The target is a single-stranded DNA-binding protein from Clostridia, a member of a family that coats and protects exposed single strands while DNA is copied and repaired; the chain used here may be one domain of it. The binder is a nanobody, a single antibody domain that reaches its target mainly through three loops, CDR1, CDR2 and CDR3. Everything said here about structure or binding came out of a computation, and none of it was measured at the bench. Residues are numbered straight along each chain as shown, not by an antibody numbering scheme.

Target sequence: MNNVSLVGRLAGDPGLRYTEGGTALAGFVLAVDRPYTDENGEKEVEFIKIVAFGKVGEACAKYLSKGRRVGVGGSLRTARWQGEDGRSRQRVEVVARMVEFLDGKHRYEQNANEENEGSESNG

Starting nanobody sequence: QVQLVESGGGLVQSGDSLRLSCTASGRIDNNWLVGWYRQAPGKRRELVADILGPSTKNYADSVKGRFTISRDNTKDTVYLQMNSLKPEDTAVYYCNAEDVVRYLNYWGKGTQVTVSS

Computed backbone of the complex, before any changes:
Amino acid sequence: MNNVSLVGRLAGDPGLRYTEGGTALAGFVLAVDRPYTDENGEKEVEFIKIVAFGKVGEACAKYLSKGRRVGVGGSLRTARWQGEDGRSRQRVEVVARMVEFLDGKHRYEQNANEENEGSESNG
Amino acid sequence: QVQLVESGGGLVQSGDSLRLSCTASGRIDNNWLVGWYRQAPGKRRELVADILGPSTKNYADSVKGRFTISRDNTKDTVYLQMNSLKPEDTAVYYCNAEDVVRYLNYWGKGTQVTVSS
């Protein structure tokens, strides 16, 4: 079983590109708090690359930006490639199956004038 | 296009410290993996250290405990503090910046570090 669940904030704006077959491929880096603070009382934060394909990816690229809070459900994977130096490199990343948008504060403040009509018509 | 300019290299004695800086001409944010590579004469370029976001750091085994990478996104700058330098640290040090979500990759021209015994 390979399941990962994360809650965190986007460290920067997502990127969007498309595969040769036309499938959307979105990426972002997620800042995830560790479960405890260090000895100085500071939170430790992990930065994790997230990849989302298809409609999940398109929604991320369209609606998310730096600082937004999301829940991510997906699978852990080690991406591997060779660098220009001929050495193998690897990066741990998450392939998201689901991204839930959790941060309502910034979007709520930006959409206050439109909130009544949009929320009920969208379900 | 992002241009990377390294500074802080020089000639020092074994046991000394140096601080390298790499400044980007464009914005580098927490989507960017930024780091330092080095190339000694006759050798392949190798990773020294990199950092994703402000705190997700990786070091080559040969420099762990002696080198510290950090970054300041408000200045679009990454630093490499090199302590307890050894002659085998002699190399040209290159800054690398990769936007990991857009798959853009840039290199600096390098700065020479020479450590005499």

The site on the target combined a loop, A11 to P14, with neighbouring strands that carried G15, R17, G27, F28, V45, F47, K49, R89 and R91. It offered a greasy patch around F47, exposed backbone in the loop and on the strand edge, and a strongly positive stretch at K49, R89 and R91. In the starting model, binder residues N30, L52 and P54 lay against target F47. Binder N31 and R102 hydrogen-bonded to the backbone of target D13 and P14, while S55 and T56 did the same with V45 and F47. On the positive side, binder E98 formed a salt bridge with target R91, Y103 hydrogen-bonded to K49, and V100 sat against R91 while its own backbone bonded to K49. Binder V101 filled in over G15, G27, F28 and K49, and two framework residues, Y37 and W107, reached R89 and E84.

The first step was G53F, in CDR2. Engineered into the parent sequence, the substitution was predicted to loosen binding to the target. G53 had only grazed target F47, and the phenylalanine that replaced it was not placed reliably by the model. A large aromatic ring next to F47 might look attractive on paper, but the likely problem was bulk at a position that had held no side chain at all. The parent sequence stayed as it was.

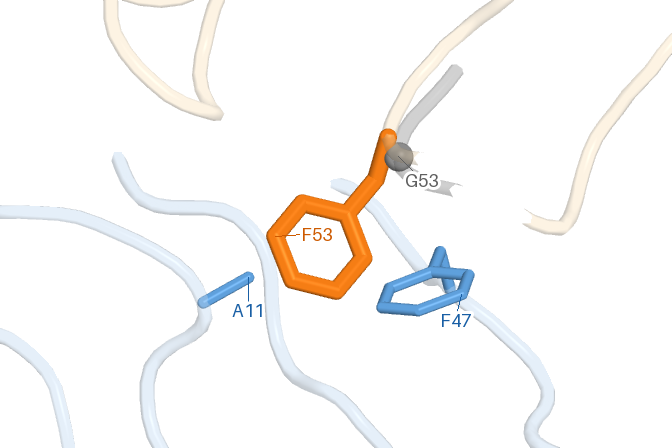
Close-up of G53F with target residues A11 and F47, the old side chain in gray, the new one in orange and the target in blue. Each close-up shows one of several predicted models, with close polar atoms joined by dashes; some don't hold up in repeat predictions, and the text doesn't count them.

The next step was L33N, in CDR1. Predicted effect: strongly unfavorable for binding. L33 had touched target R91 only lightly, and the position of N33 was left uncertain. The substitution exchanged a greasy side chain for a polar one, but so slight a contact does not account for so large a predicted loss. The starting sequence remained the parent.

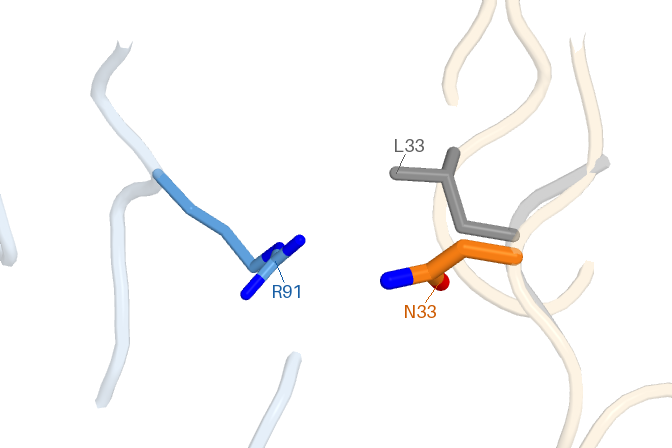
Close-up of L33N with target residue R91, the variant laid onto the earlier design's pose.

N30S followed, also in CDR1. Given this substitution, the model expected diminished binding. N30 had rested on both A11 and F47 of the target; S30 kept A11 but lost F47. Elsewhere, binder R102 no longer lay against target G15. Serine is smaller than asparagine, so the likely reason was that it covered less of the target surface. N30 was retained.

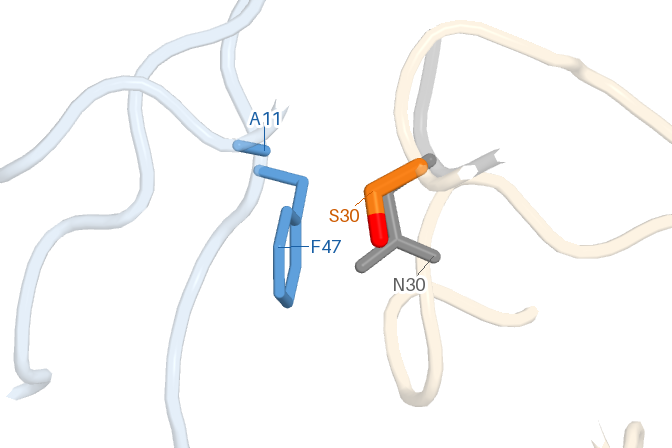
Close-up of N30S with target residues A11 and F47.

Y103F was a CDR3 substitution that removed a single hydroxyl group. The interaction made by this variant was predicted to lose strength against the parent. Y103 had lain along target R17 and hydrogen-bonded to K49. F103 still covered R17 and added L25, but it could not make the side-chain bond to K49. Around it, V100 lost its backbone bond to K49, V101 traded F28 for P14, R102 lost its bond to the P14 backbone, and L33 moved closer to R91. The missing hydroxyl probably mattered, though the shifts nearby may have contributed. Y103 stayed in the parent sequence.

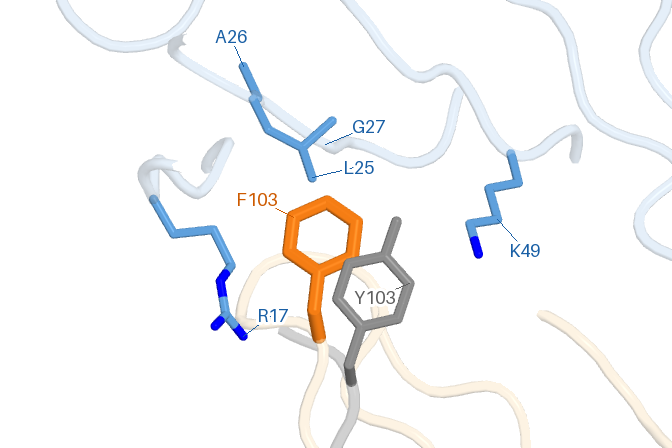
Close-up of Y103F with target residues R17, L25, A26, G27 and K49.

With N31Y applied in CDR1, predicted binding went down, and by a wide margin. N31 had sat against target G12 while its side chain hydrogen-bonded to the backbone of D13. The model did not settle on a place for Y31, so neither contact could be counted on. Tyrosine is polar at its tip but much larger than asparagine, and its size was the likelier obstacle. The parent sequence was unchanged.

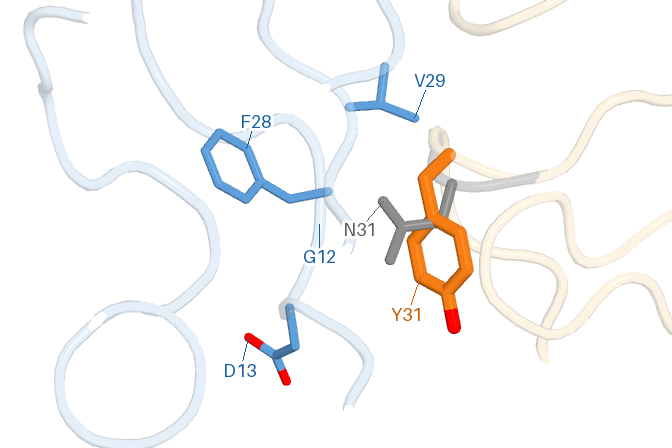
Close-up of N31Y with target residues G12, D13, F28 and V29, the variant laid onto the earlier design's pose.

G53L returned to the CDR2 glycine. Against the target, it was predicted to make for a much worse binder. The starting point was the same light touch on F47, and L53, like F53 before it, had no dependable position. Leucine is neither aromatic nor as large as phenylalanine, so the two results together suggest that this position tolerated added bulk poorly, whatever its shape. Glycine stayed.

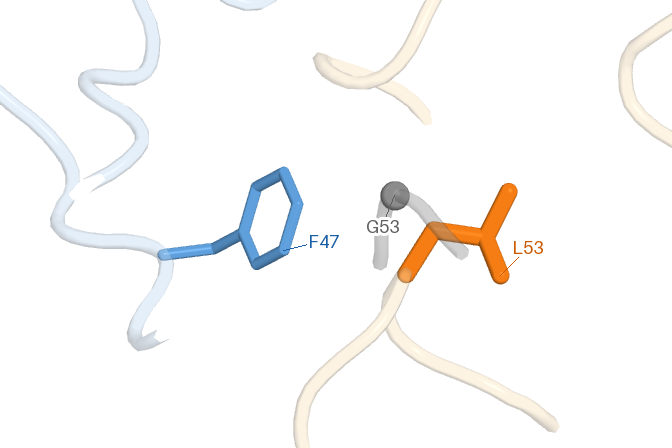
Close-up of G53L with target residue F47.

R102D reversed a charge in CDR3. Engineered into the parent sequence, it was predicted to loosen binding to the target severely. The R102 side chain had hydrogen-bonded to the backbone of target P14 and lain against G15. D102 was not modelled with any certainty, and those contacts went with the arginine. Aspartate is much shorter, which probably left it unable to cover the same ground. R102 was kept.

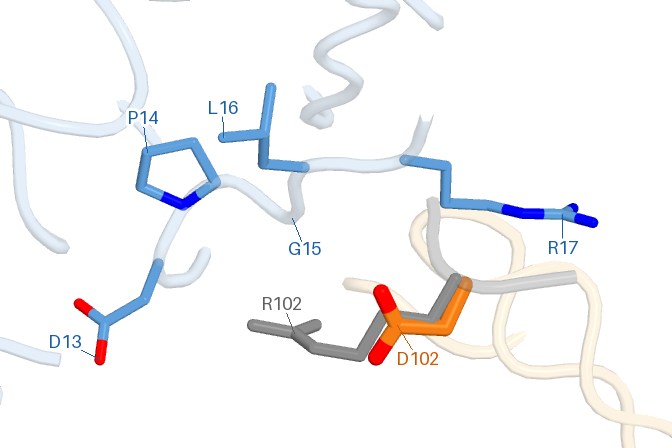
Close-up of R102D with target residues D13, P14, G15, L16 and R17.

N31I was the second substitution at this CDR1 position. Predicted effect: strongly unfavorable for binding. The parent again had N31 against G12 and bonded to the D13 backbone, and I31 could not be placed with confidence. An isoleucine side chain has nothing with which to form a hydrogen bond, so the link to D13 was out of reach. Taken with N31Y, the result favored a compact polar residue here. N31 stayed in place.

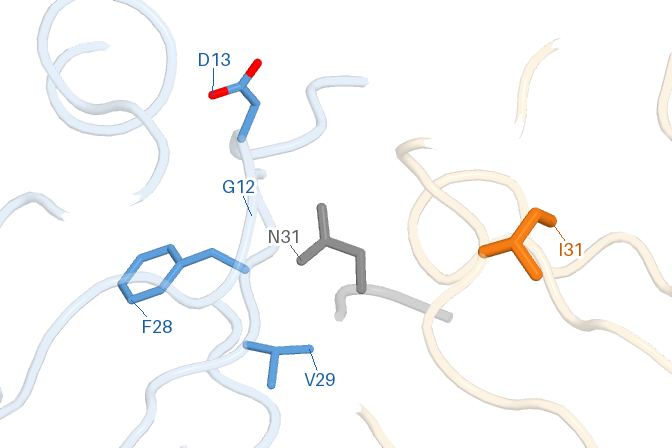
Close-up of N31I with target residues G12, D13, F28 and V29, the variant laid onto the earlier design's pose.

L52I, in CDR2, was about as conservative as a substitution can be. Given it, the model expected sharply diminished binding. L52 had lain against target F47, a greasy side chain on a greasy ring. I52 was equally greasy, yet the model was unsure where it sat. Since the two side chains have the same size and polarity, the difference probably lay in shape, with isoleucine branching closer to the backbone. Leucine was retained.

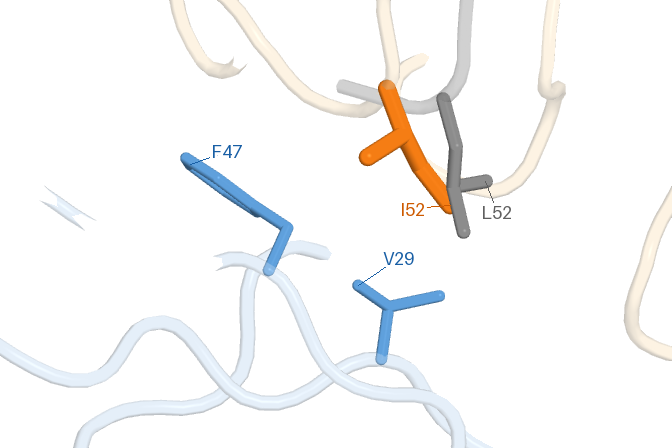
Close-up of L52I with target residues V29 and F47.

L52V tested the same contact with a smaller side chain. The interaction made by this variant was predicted to lose a great deal of strength against the parent. L52 had covered F47, whereas V52 gave no reliable contact with it. Valine is shorter than leucine and branches near the backbone as isoleucine does, so it fitted the same tentative reading: being greasy was not enough at this position. The parent still carried L52.

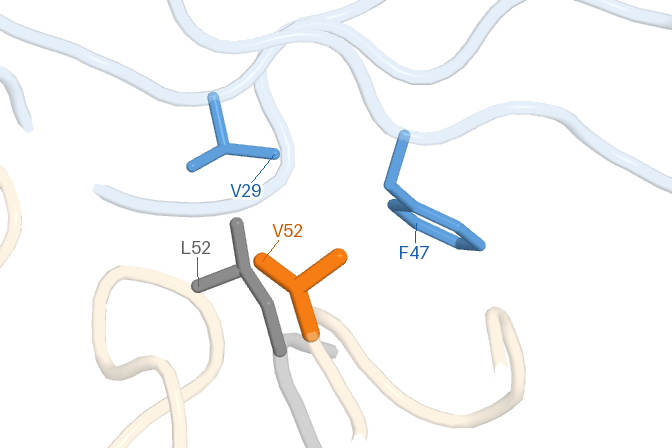
Close-up of L52V with target residues V29 and F47.

With D29S applied in CDR1, predicted binding went down. D29 had only brushed against target G12, and S29 had no well-defined place in the model. The substitution removed a negative charge and shortened the side chain, but the contacts were too sparse to say which of these mattered, if either did. D29 remained.

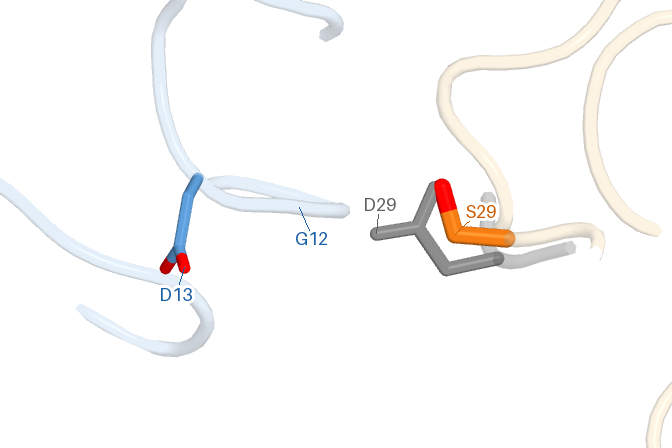
Close-up of D29S with target residues G12 and D13.

P54T came next, in CDR2. Against the target, it was predicted to make for a better binder. The contacts did not show why. P54 had lain against F47, while T54 merely grazed it, and in CDR3 binder R102 lost both its bond to the P14 backbone and its contact with G15. On contacts alone this looked like a loss, so the cause of the predicted gain remains open. T54 was carried forward into the parent sequence.

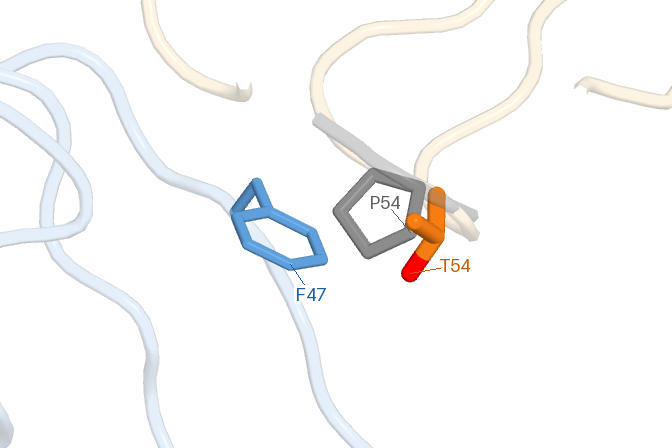
Close-up of P54T with target residue F47.

E98D, in CDR3, was made on that new parent. Engineered into it, the substitution was predicted to loosen binding to the target. E98 now formed salt bridges with both R89 and R91 of the target; D98 only skimmed R91. The negative charge was the same, but aspartate is shorter, and it probably fell short of the two arginines. E98 was kept.

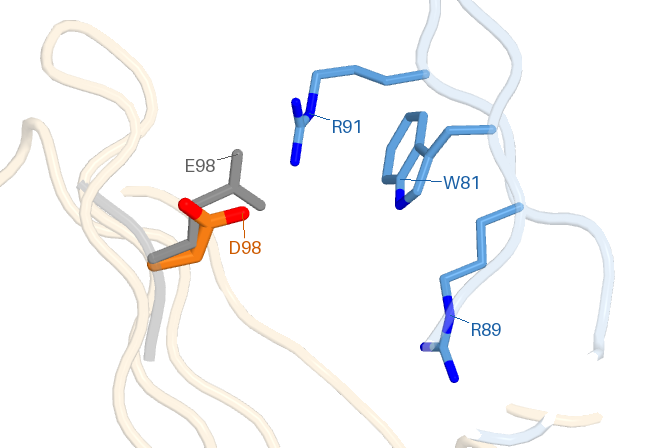
Close-up of E98D with target residues W81, R89 and R91.

Y103M revisited the CDR3 tyrosine. Predicted effect: unfavorable for binding. Y103 had covered target R17 and hydrogen-bonded to K49; M103 gave up both and lay against W81 instead. Methionine, like the phenylalanine tried earlier, has no hydroxyl to offer, and both variants lost the side-chain bond to K49. That shared loss was the most likely reason for the shared direction. The tyrosine stayed.

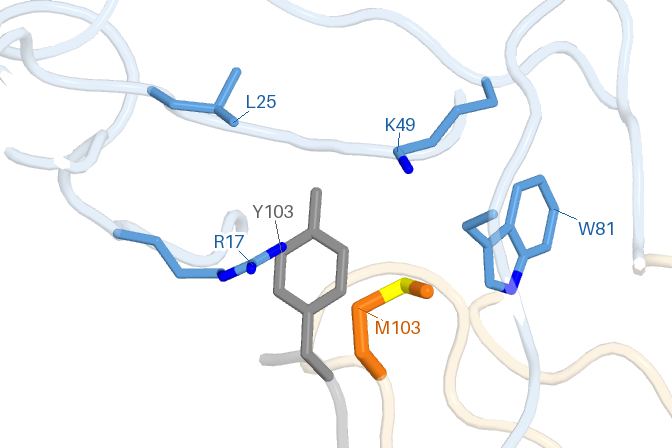
Close-up of Y103M with target residues R17, L25, K49 and W81.

V100Q put a polar side chain into the middle of CDR3. Given it, the model expected sharply diminished binding. The V100 side chain had lain against K49 and R91, and its backbone had bonded to K49. Q100 kept the backbone bond, which does not depend on the side chain, but lost the coverage of both residues. Nearby, E98 lost its salt bridge with R91. The longer, polar glutamine probably suited this spot less well than compact, greasy valine. V100 was retained.

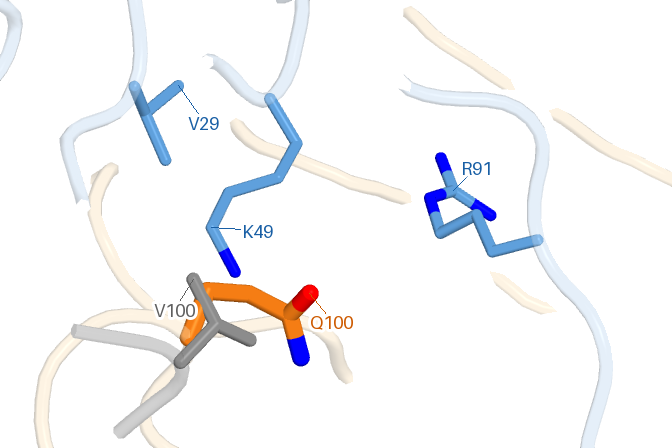
Close-up of V100Q with target residues V29, K49 and R91.

N105Y was made near the end of CDR3. The interaction made by this variant was predicted to gain strength over the parent. N105 had hardly met the target, with only a light touch on E84. Y105 hydrogen-bonded to W81 and lay against G83 and R89. An aromatic ring with a hydroxyl is large enough to cover surface and polar enough to bond, which probably explains the improvement. Y105 joined T54 in the parent sequence.

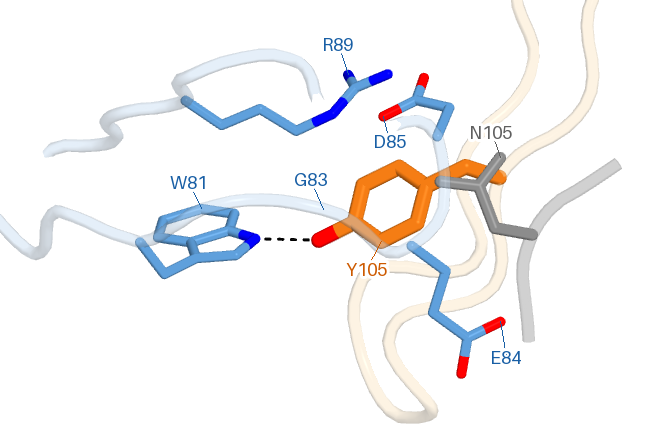
Close-up of N105Y with target residues W81, G83, E84, D85 and R89.

T56L took the parent back to CDR2. With it applied, predicted binding went down steeply. The T56 side chain had hydrogen-bonded to the backbone of target F47 and lain against the same residue. L56 held no steady contact with the target. Two bonds in CDR3 also disappeared, Y103 to K49 and Y105 to W81. Leucine cannot form the hydrogen bond that threonine made, and that was probably part of the trouble. T56 stayed.

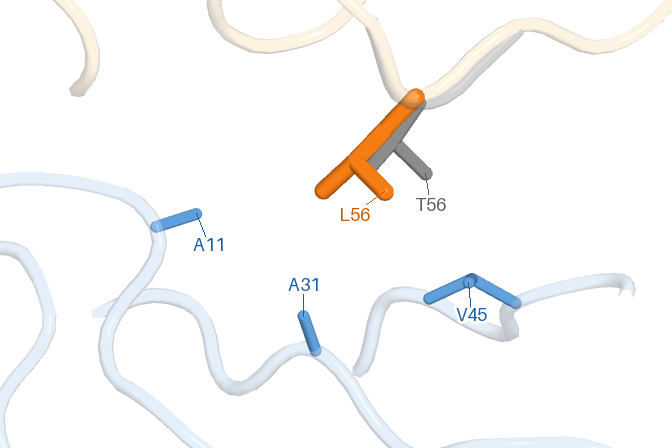
Close-up of T56L with target residues A11, A31 and V45, the old binder laid onto the new pose.

The overall best design was therefore the starting nanobody with P54T + N105Y, predicted to bind far better than the start. The model had moderate confidence in its interface.

Final nanobody sequence: QVQLVESGGGLVQSGDSLRLSCTASGRIDNNWLVGWYRQAPGKRRELVADILGTSTKNYADSVKGRFTISRDNTKDTVYLQMNSLKPEDTAVYYCNAEDVVRYLYYWGKGTQVTVSS

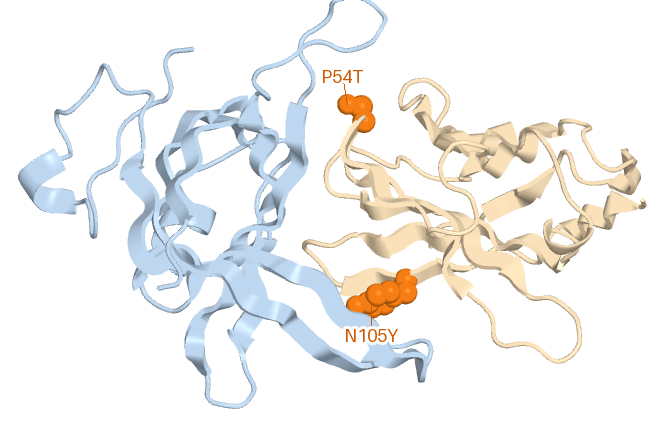
The whole final complex, with the target in pale blue, the binder in pale orange and the side chains that differ from the start as orange spheres.

For this target, the predictions favored a nanobody that covers F47 with CDR2 and meets the positive strands with CDR3. At position 52, leucine was preferred over isoleucine and valine, so a greasy side chain there also seemed to need the right shape. Position 53 was best left as glycine, since both larger residues were predicted to weaken binding. Threonine at 56 suited the F47 backbone, and leucine did not replace it. Threonine at 54 was favored over proline, for reasons the contacts leave unexplained.

In CDR1, position 31 called for a compact polar residue that could bond to the D13 backbone, and asparagine at 30 covered A11 and F47 better than serine. L33 and D29 were also worth keeping, although their faint contacts with the target do not show why.

In CDR3, the target's arginines, R89 and R91, favored a negative side chain at 98 with the reach of glutamate. Position 100 favored a small greasy residue, position 102 favored arginine over aspartate, and position 103 favored a tyrosine that could bond to K49. Tyrosine at 105 added contact with W81, G83 and R89, though it was tried only with T54 already present. What to avoid was bulk at 53, loss of the hydrogen-bonding side chains at 31, 56 and 103, and a shortened acid at 98. One loose end remained in the final model: binder R45 sat close to target R87, two like charges that no step had examined.